Scientist: The target is a START-like domain-containing protein from Bacteroidales: MNKEKFVAEYELKSVSPALLWPYIGTKNGLADWFADDVQSDGKLFTFYWNKSSQQAHQVAMRTGLYIRFHWLDDEEEKSFFELRITTSELTGYTMLMVTDFAYPDEMDDSRDLWDHQIETLRRKLGV

The starting minibinder is: NHRMVERDSLMKLILLLRYKAEIVGGSAEGKERKRRMLALADRFADLYYADPDDHIPVPEADLAEYRELL

This is the structural model for those sequences.
């Protein structure tokens, strides 16, 4: 069984791309919403949640636009998760585009987890 | 009776249980459901920390409880 790519898009009304970028592209910003704490050494990131942690490599990044990670524990070498800032063509609002990979029978849980994490981000941003 | 679960999949189960536990209502039934969610998340976390392999054997009964709770 192979992981399948999925996209989840979140509208972040009243937030500029410049305000959003530090929250997705830095360890301190990610520690406000994505994880309880984040440490990095070069491109190696360690994400902490309560009793648990997980490491990822930053495999691609363009400042102000996107950051892409590959989980070290993930045997699927082509898998990644990516946080990308876009603009809605319909509304002009800032969009956070999440790309991730999950097994089909875990897809709903993976989307639910992103929804919860993004809600935390909204609270931190005041939106 | 165990199912082999990838490490990143197990982490997602842990996190989702903890998030869902935060929003469960305060009724007696809700408090018991919250307790079960957090207890299961702790059991999954213990498995996660105890085994450094990319795939971790997880009791089928615990996976069934996960589906019942969520």

All structures and outcomes here are computed, with no experimental confirmation.

If the first trial makes the binder edit E6N, does binding suffer?

Colleague: No, predicted binding holds steady. E6 forms a salt bridge with target K3 and a hydrogen bond with Y103, but sits near the target's acidic D74 and E75. Asparagine only grazes the surface, so lost attraction may offset relieved repulsion. The starting design remains the baseline.

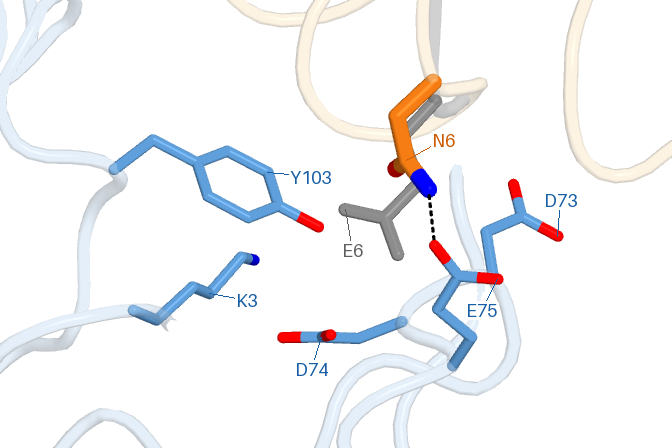
E6N, old side chain gray and new orange, with target K3, D73, D74, E75 and Y103 in blue. Dashes in these pictures mark polar contacts in a single prediction; only those that persist from model to model count as bonds in the text.

Scientist: Could S9L with M11Y cost the binder some grip?

Colleague: Yes, the predicted grip loosens sharply, and both edits are dropped. In the first helix, S9 hydrogen-bonds to target E106, while M11 rests against the target's W49, S52, S53 and Q54. The variant cannot be placed reliably, so a lost bond or crowding by tyrosine is only a guess.

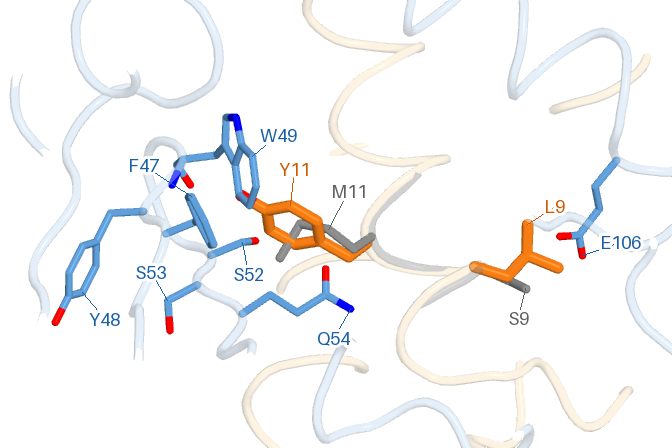
S9L and M11Y laid onto the earlier pose, with target F47, Y48, W49, S52, S53, Q54 and E106.

Scientist: Does S9K with L15V retain, exceed or fall short of the baseline's binding?

Colleague: It falls far short in the prediction and is discarded. Again the serine bonded to target E106 goes, and valine may be too short to reach target W49 and L113 as L15 does. With no dependable pose, neither edit can be singled out.

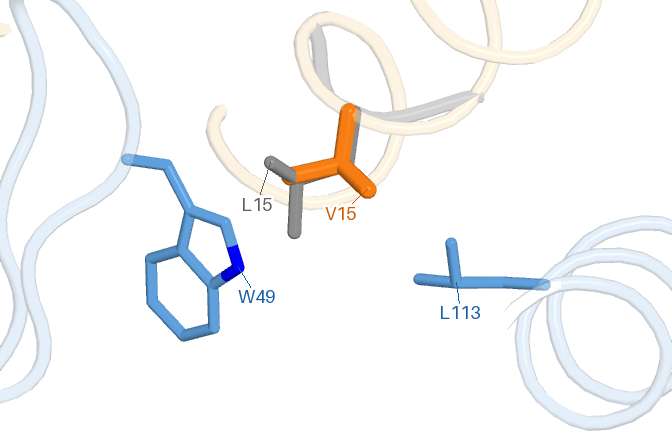
L15V laid onto the earlier pose, with target W49 and L113.

Scientist: Is D54K bad news for binding?

Colleague: No, it's predicted to be good news, and it becomes the baseline. D54, in a binder loop, holds a negative charge near target D73 and E75. Lysine lies against both, probably relieving that repulsion.

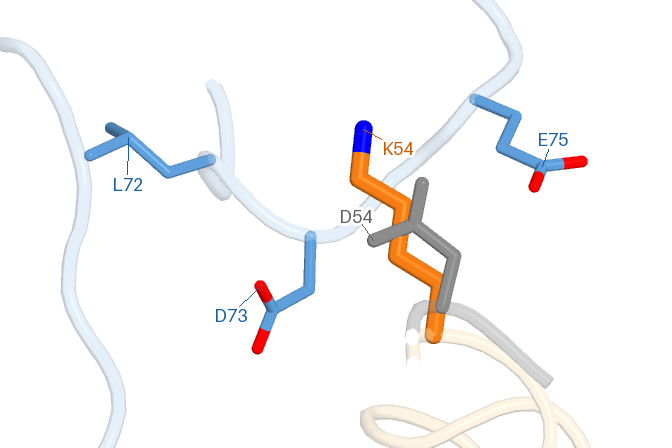
D54K beside target L72, D73 and E75.

Scientist: What do you predict K54E does to target engagement?

Colleague: Probably weakens it, so K54 stays. Glutamate replaces the packing against target D73 and E75 with a like charge, which supports the repulsion reading.

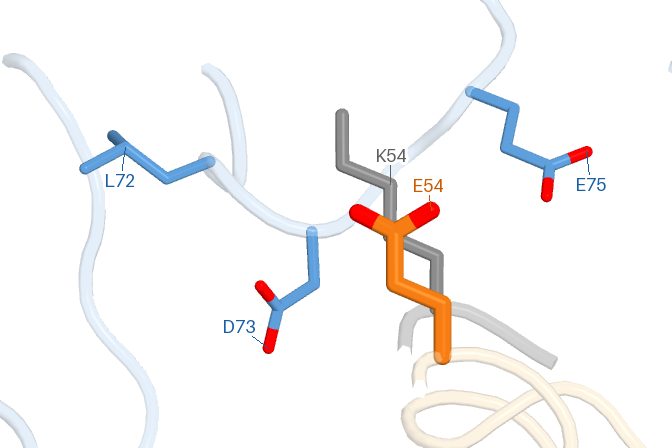
K54E beside target L72, D73 and E75.

Scientist: If R67K is made, does binding suffer?

Colleague: No, it's expected to hold steady. R67, in the third helix, forms a salt bridge with target D109, while lysine finds no lasting partner. That bridge seems dispensable, though the baseline keeps R67.

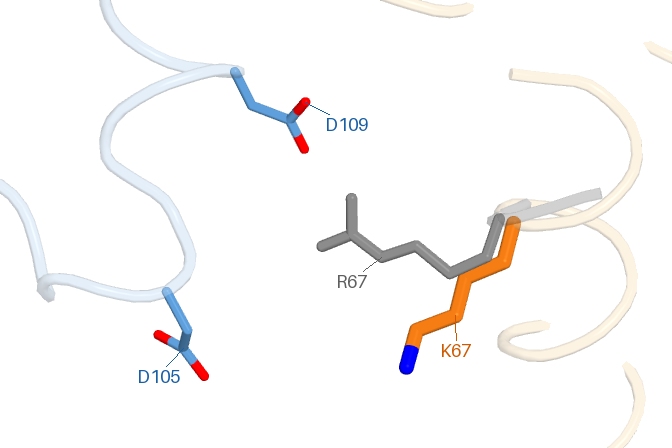
R67K with target D105 and D109.

Scientist: Could L13K with Y49N loosen the grip?

Colleague: No, the modelled grip tightens greatly, and both edits join the baseline. L13 only brushes target D109, whereas K13 forms a salt bridge with target E106. In the second helix, Y49 hardly reaches target K51, whereas the smaller N49 sits against target S52 and hydrogen-bonds to it. Either new polar pairing could explain the gain.

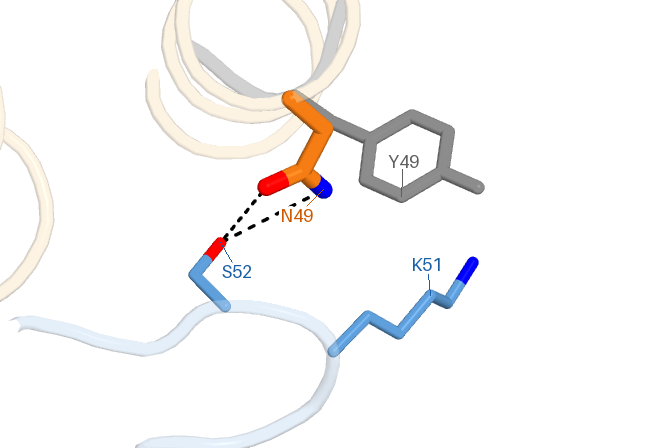
Y49N with target K51 and S52.

Scientist: How does A45K with K54N compare with that baseline?

Colleague: Its predicted binding falls short, so neither is kept. Position 45, in the second helix, makes only glancing contact either way. N54 bonds to the backbone of target D73 but stops packing against E75, and binder D8 loses its hydrogen bond to target Q54. Either edit could be responsible.

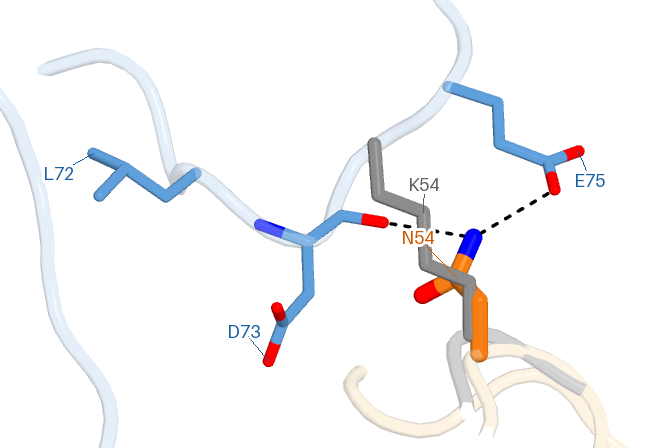
K54N beside target L72, D73 and E75.

Scientist: Is K54S bad news?

Colleague: Neither good nor bad, by the prediction, and K54 stays. Serine gives up target D73 but touches and hydrogen-bonds to E75. Avoiding a negative charge here appears to matter more than supplying a positive one.

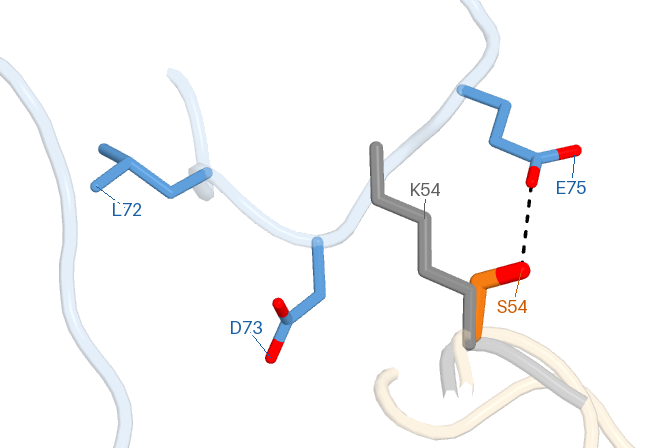
K54S beside target L72, D73 and E75.

Scientist: Predict the consequence of I56V for engagement.

Colleague: Probably no change. Neither side chain, in the binder's second strand, keeps in contact with the target. Binder Y48 gains packing against target S53 without evident benefit, and the baseline stands.

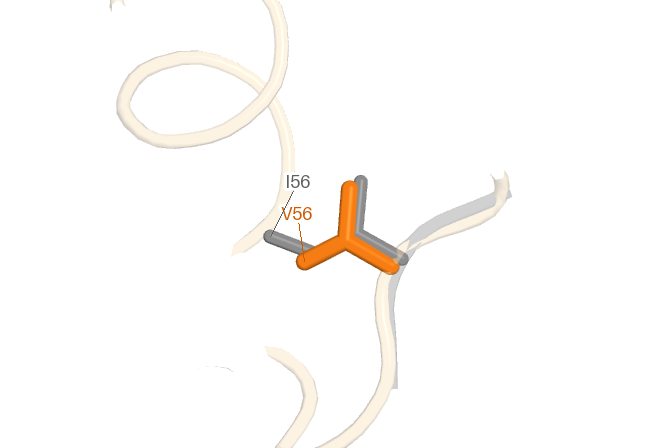
I56V, with no target residue close enough to draw.

Scientist: If a trial combines R3L and H55Q, does binding suffer?

Colleague: No, computed binding holds steady, and neither is adopted. R3, in the first strand, only skims target D105, so leucine has little to lose. In the second strand, Q55 preserves histidine's contact with target E75 and adds a hydrogen bond.

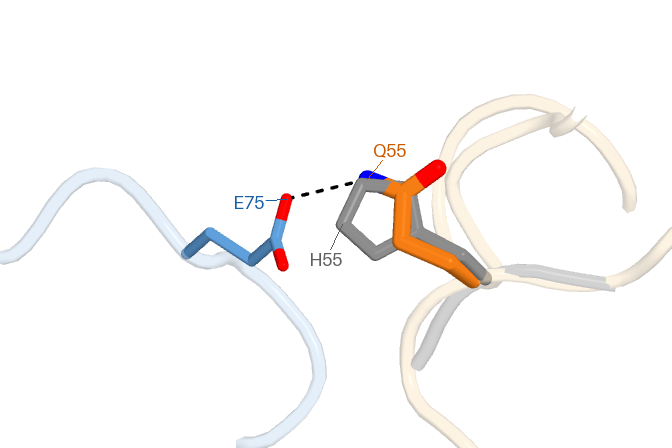
H55Q with target E75.

Scientist: Could D8V with Y19A cost some grip?

Colleague: No, the predicted grip tightens, and both first-helix edits carry forward. D8 has a salt bridge with target K3 and a hydrogen bond to Q54, but lies near the target's acidic D74. Valine instead nestles against target W71, D73 and D74. Y19 spans target L113, H116 and Q117, while alanine keeps only H116, and binder E6, M11 and R18 also shed contacts. New packing and less repulsion at position 8 may outweigh those losses, but neither edit is tested alone.

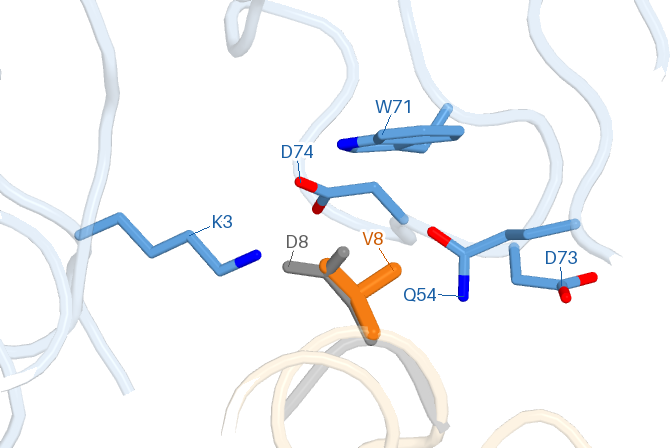
D8V with target K3, Q54, W71, D73 and D74.

Scientist: Does S9N with K20Q retain, exceed or fall short of the baseline's binding?

Colleague: It retains it in the prediction, and the baseline is unchanged. N9 touches target E106 without serine's hydrogen bond. Q20 trades a salt bridge with target D112 for a hydrogen bond to H116. Binder K13 gains a bridge to target D109, which may compensate.

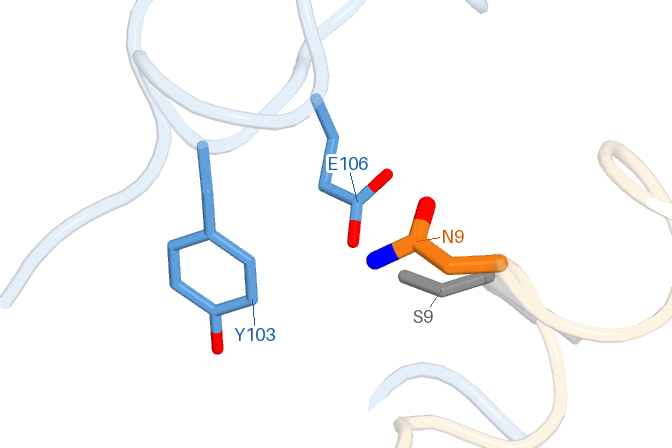
S9N with target Y103 and E106.

Scientist: Is Y48K with H55K bad news for binding?

Colleague: It's predicted to be neutral, so neither is kept. K48, in the second helix, loses tyrosine's packing against target S52 and S53 but preserves the hydrogen bonds to the S53 backbone and Q54. K55 touches target E75 without histidine's bond. Elsewhere, binder N49 lets go of target S52 while binder E6 picks up E75, perhaps an even exchange.

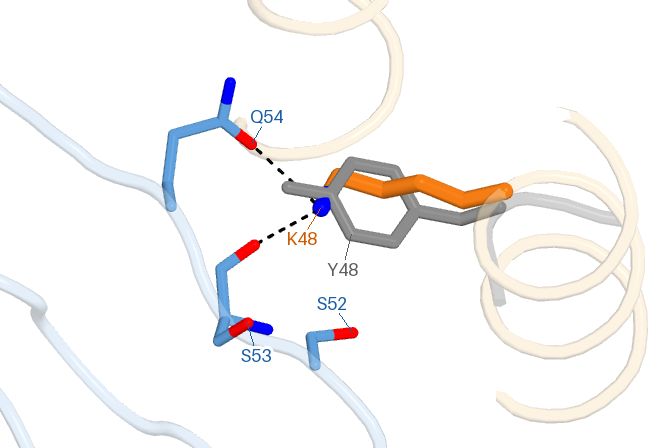
Y48K with target S52, S53 and Q54.

Scientist: What do you predict for M11L with L15K?

Colleague: Probably no change in engagement, and the baseline stays. L11 keeps methionine's contact with target W49 and adds Q54. K15 lies against target W49 and L113 as leucine does, presumably using the hydrocarbon stretch of its side chain.

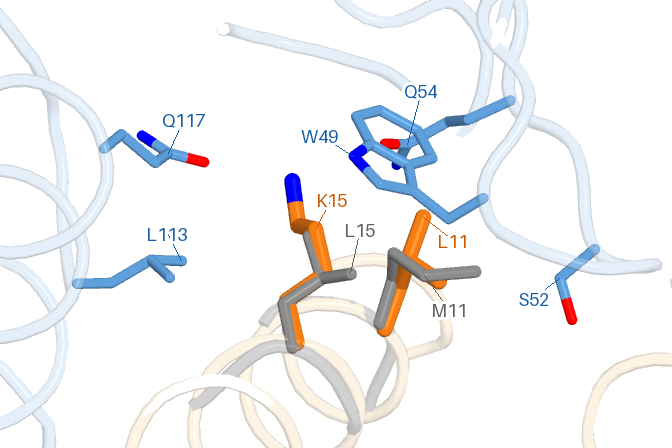
M11L and L15K with target W49, S52, Q54, L113 and Q117.

Scientist: If Y48R is made alone, does binding suffer?

Colleague: No, modelled binding holds steady, and Y48 remains. Arginine also loses the ring's packing while bonding to the target's S53 backbone and Q54, suggesting the ring is optional. Binder K12 and N49 lose hydrogen bonds, while binder E6 and M11 gain contacts.

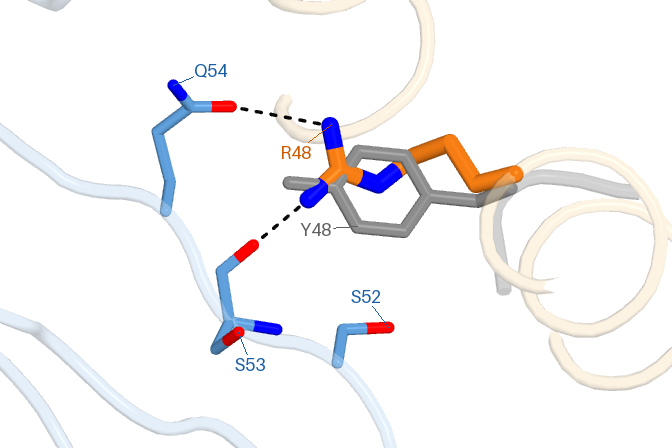
Y48R with target S52, S53 and Q54.

Scientist: Could V8Y cost the binder some grip?

Colleague: Yes, the predicted grip loosens, so V8 stays. Tyrosine keeps target W71 and reaches K3, but abandons D73 and D74. Binder K12 also loses its bond to the backbone of target F101. The ring may be too bulky to sit where valine does.

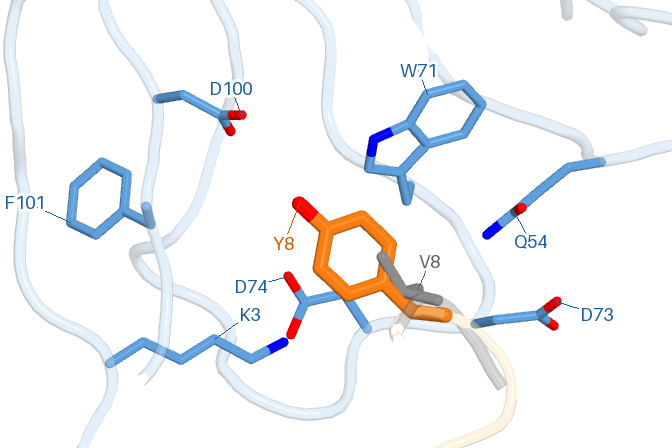
V8Y with target K3, Q54, W71, D73, D74, D100 and F101.

Scientist: Where does K12Q with H55Y stand against the baseline?

Colleague: It retains the predicted binding, and neither is adopted. K12 forms a salt bridge with target D100, bonds to the target's F101 backbone and S110, and leans on L113. Glutamine keeps only S110, and Y55 loses the bond to target E75. The contacts don't explain why this costs so little.

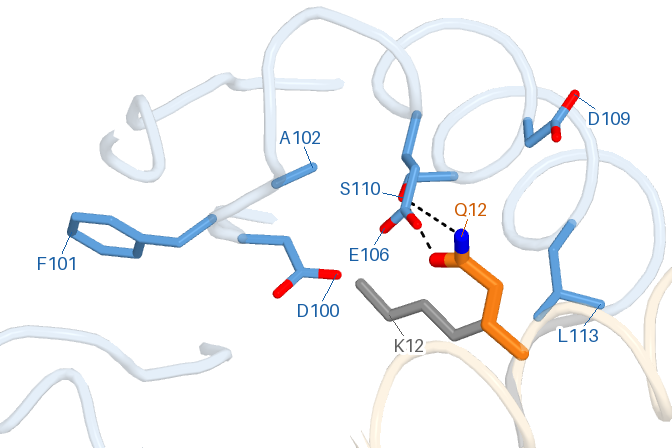
K12Q with target D100, F101, A102, E106, D109, S110 and L113.

Scientist: Which design is best overall?

Colleague: The one carrying D8V, L13K, Y19A, Y49N and D54K, predicted to bind far better than the start: NHRMVERVSLMKKILLLRAKAEIVGGSAEGKERKRRMLALADRFADLYNADPDKHIPVPEADLAEYRELL

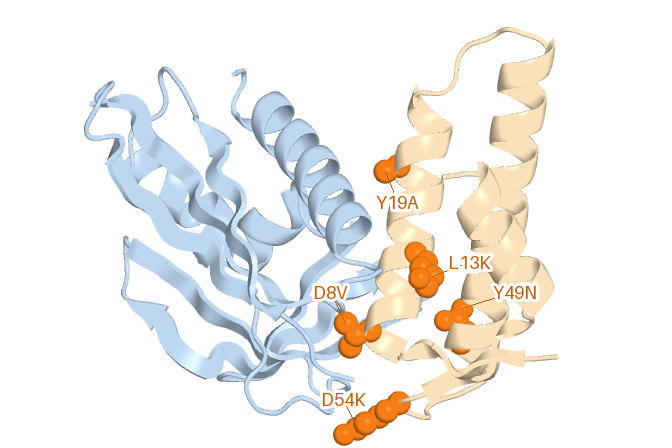
The final complex, target pale blue and binder pale orange, with side chains that differ from the start as orange spheres.

Scientist: What does this target want from a binder?

Colleague: The predictions favor a first helix that carries most of the interface, with compact valine at 8 against target W71 and side chains long enough to pack at 11 and 15 against target W49 and L113. Methionine with leucine, or leucine with lysine, serves there. Alanine suffices at 19 alongside V8.

Around that core, they favor the pair of K13, facing target E106, and N49, facing target S52. Position 48 takes a long hydrogen-bonding side chain, and 54 takes lysine or serine. Binder positions 12, 20 and 55 tolerate the polar replacements tried.

They disfavor an acid at 54, near target D73 and E75, and tyrosine at 8. The pairs S9L with M11Y and S9K with L15V are most strongly disfavored, and A45K with K54N less so, though no single edit within those pairs can take the blame.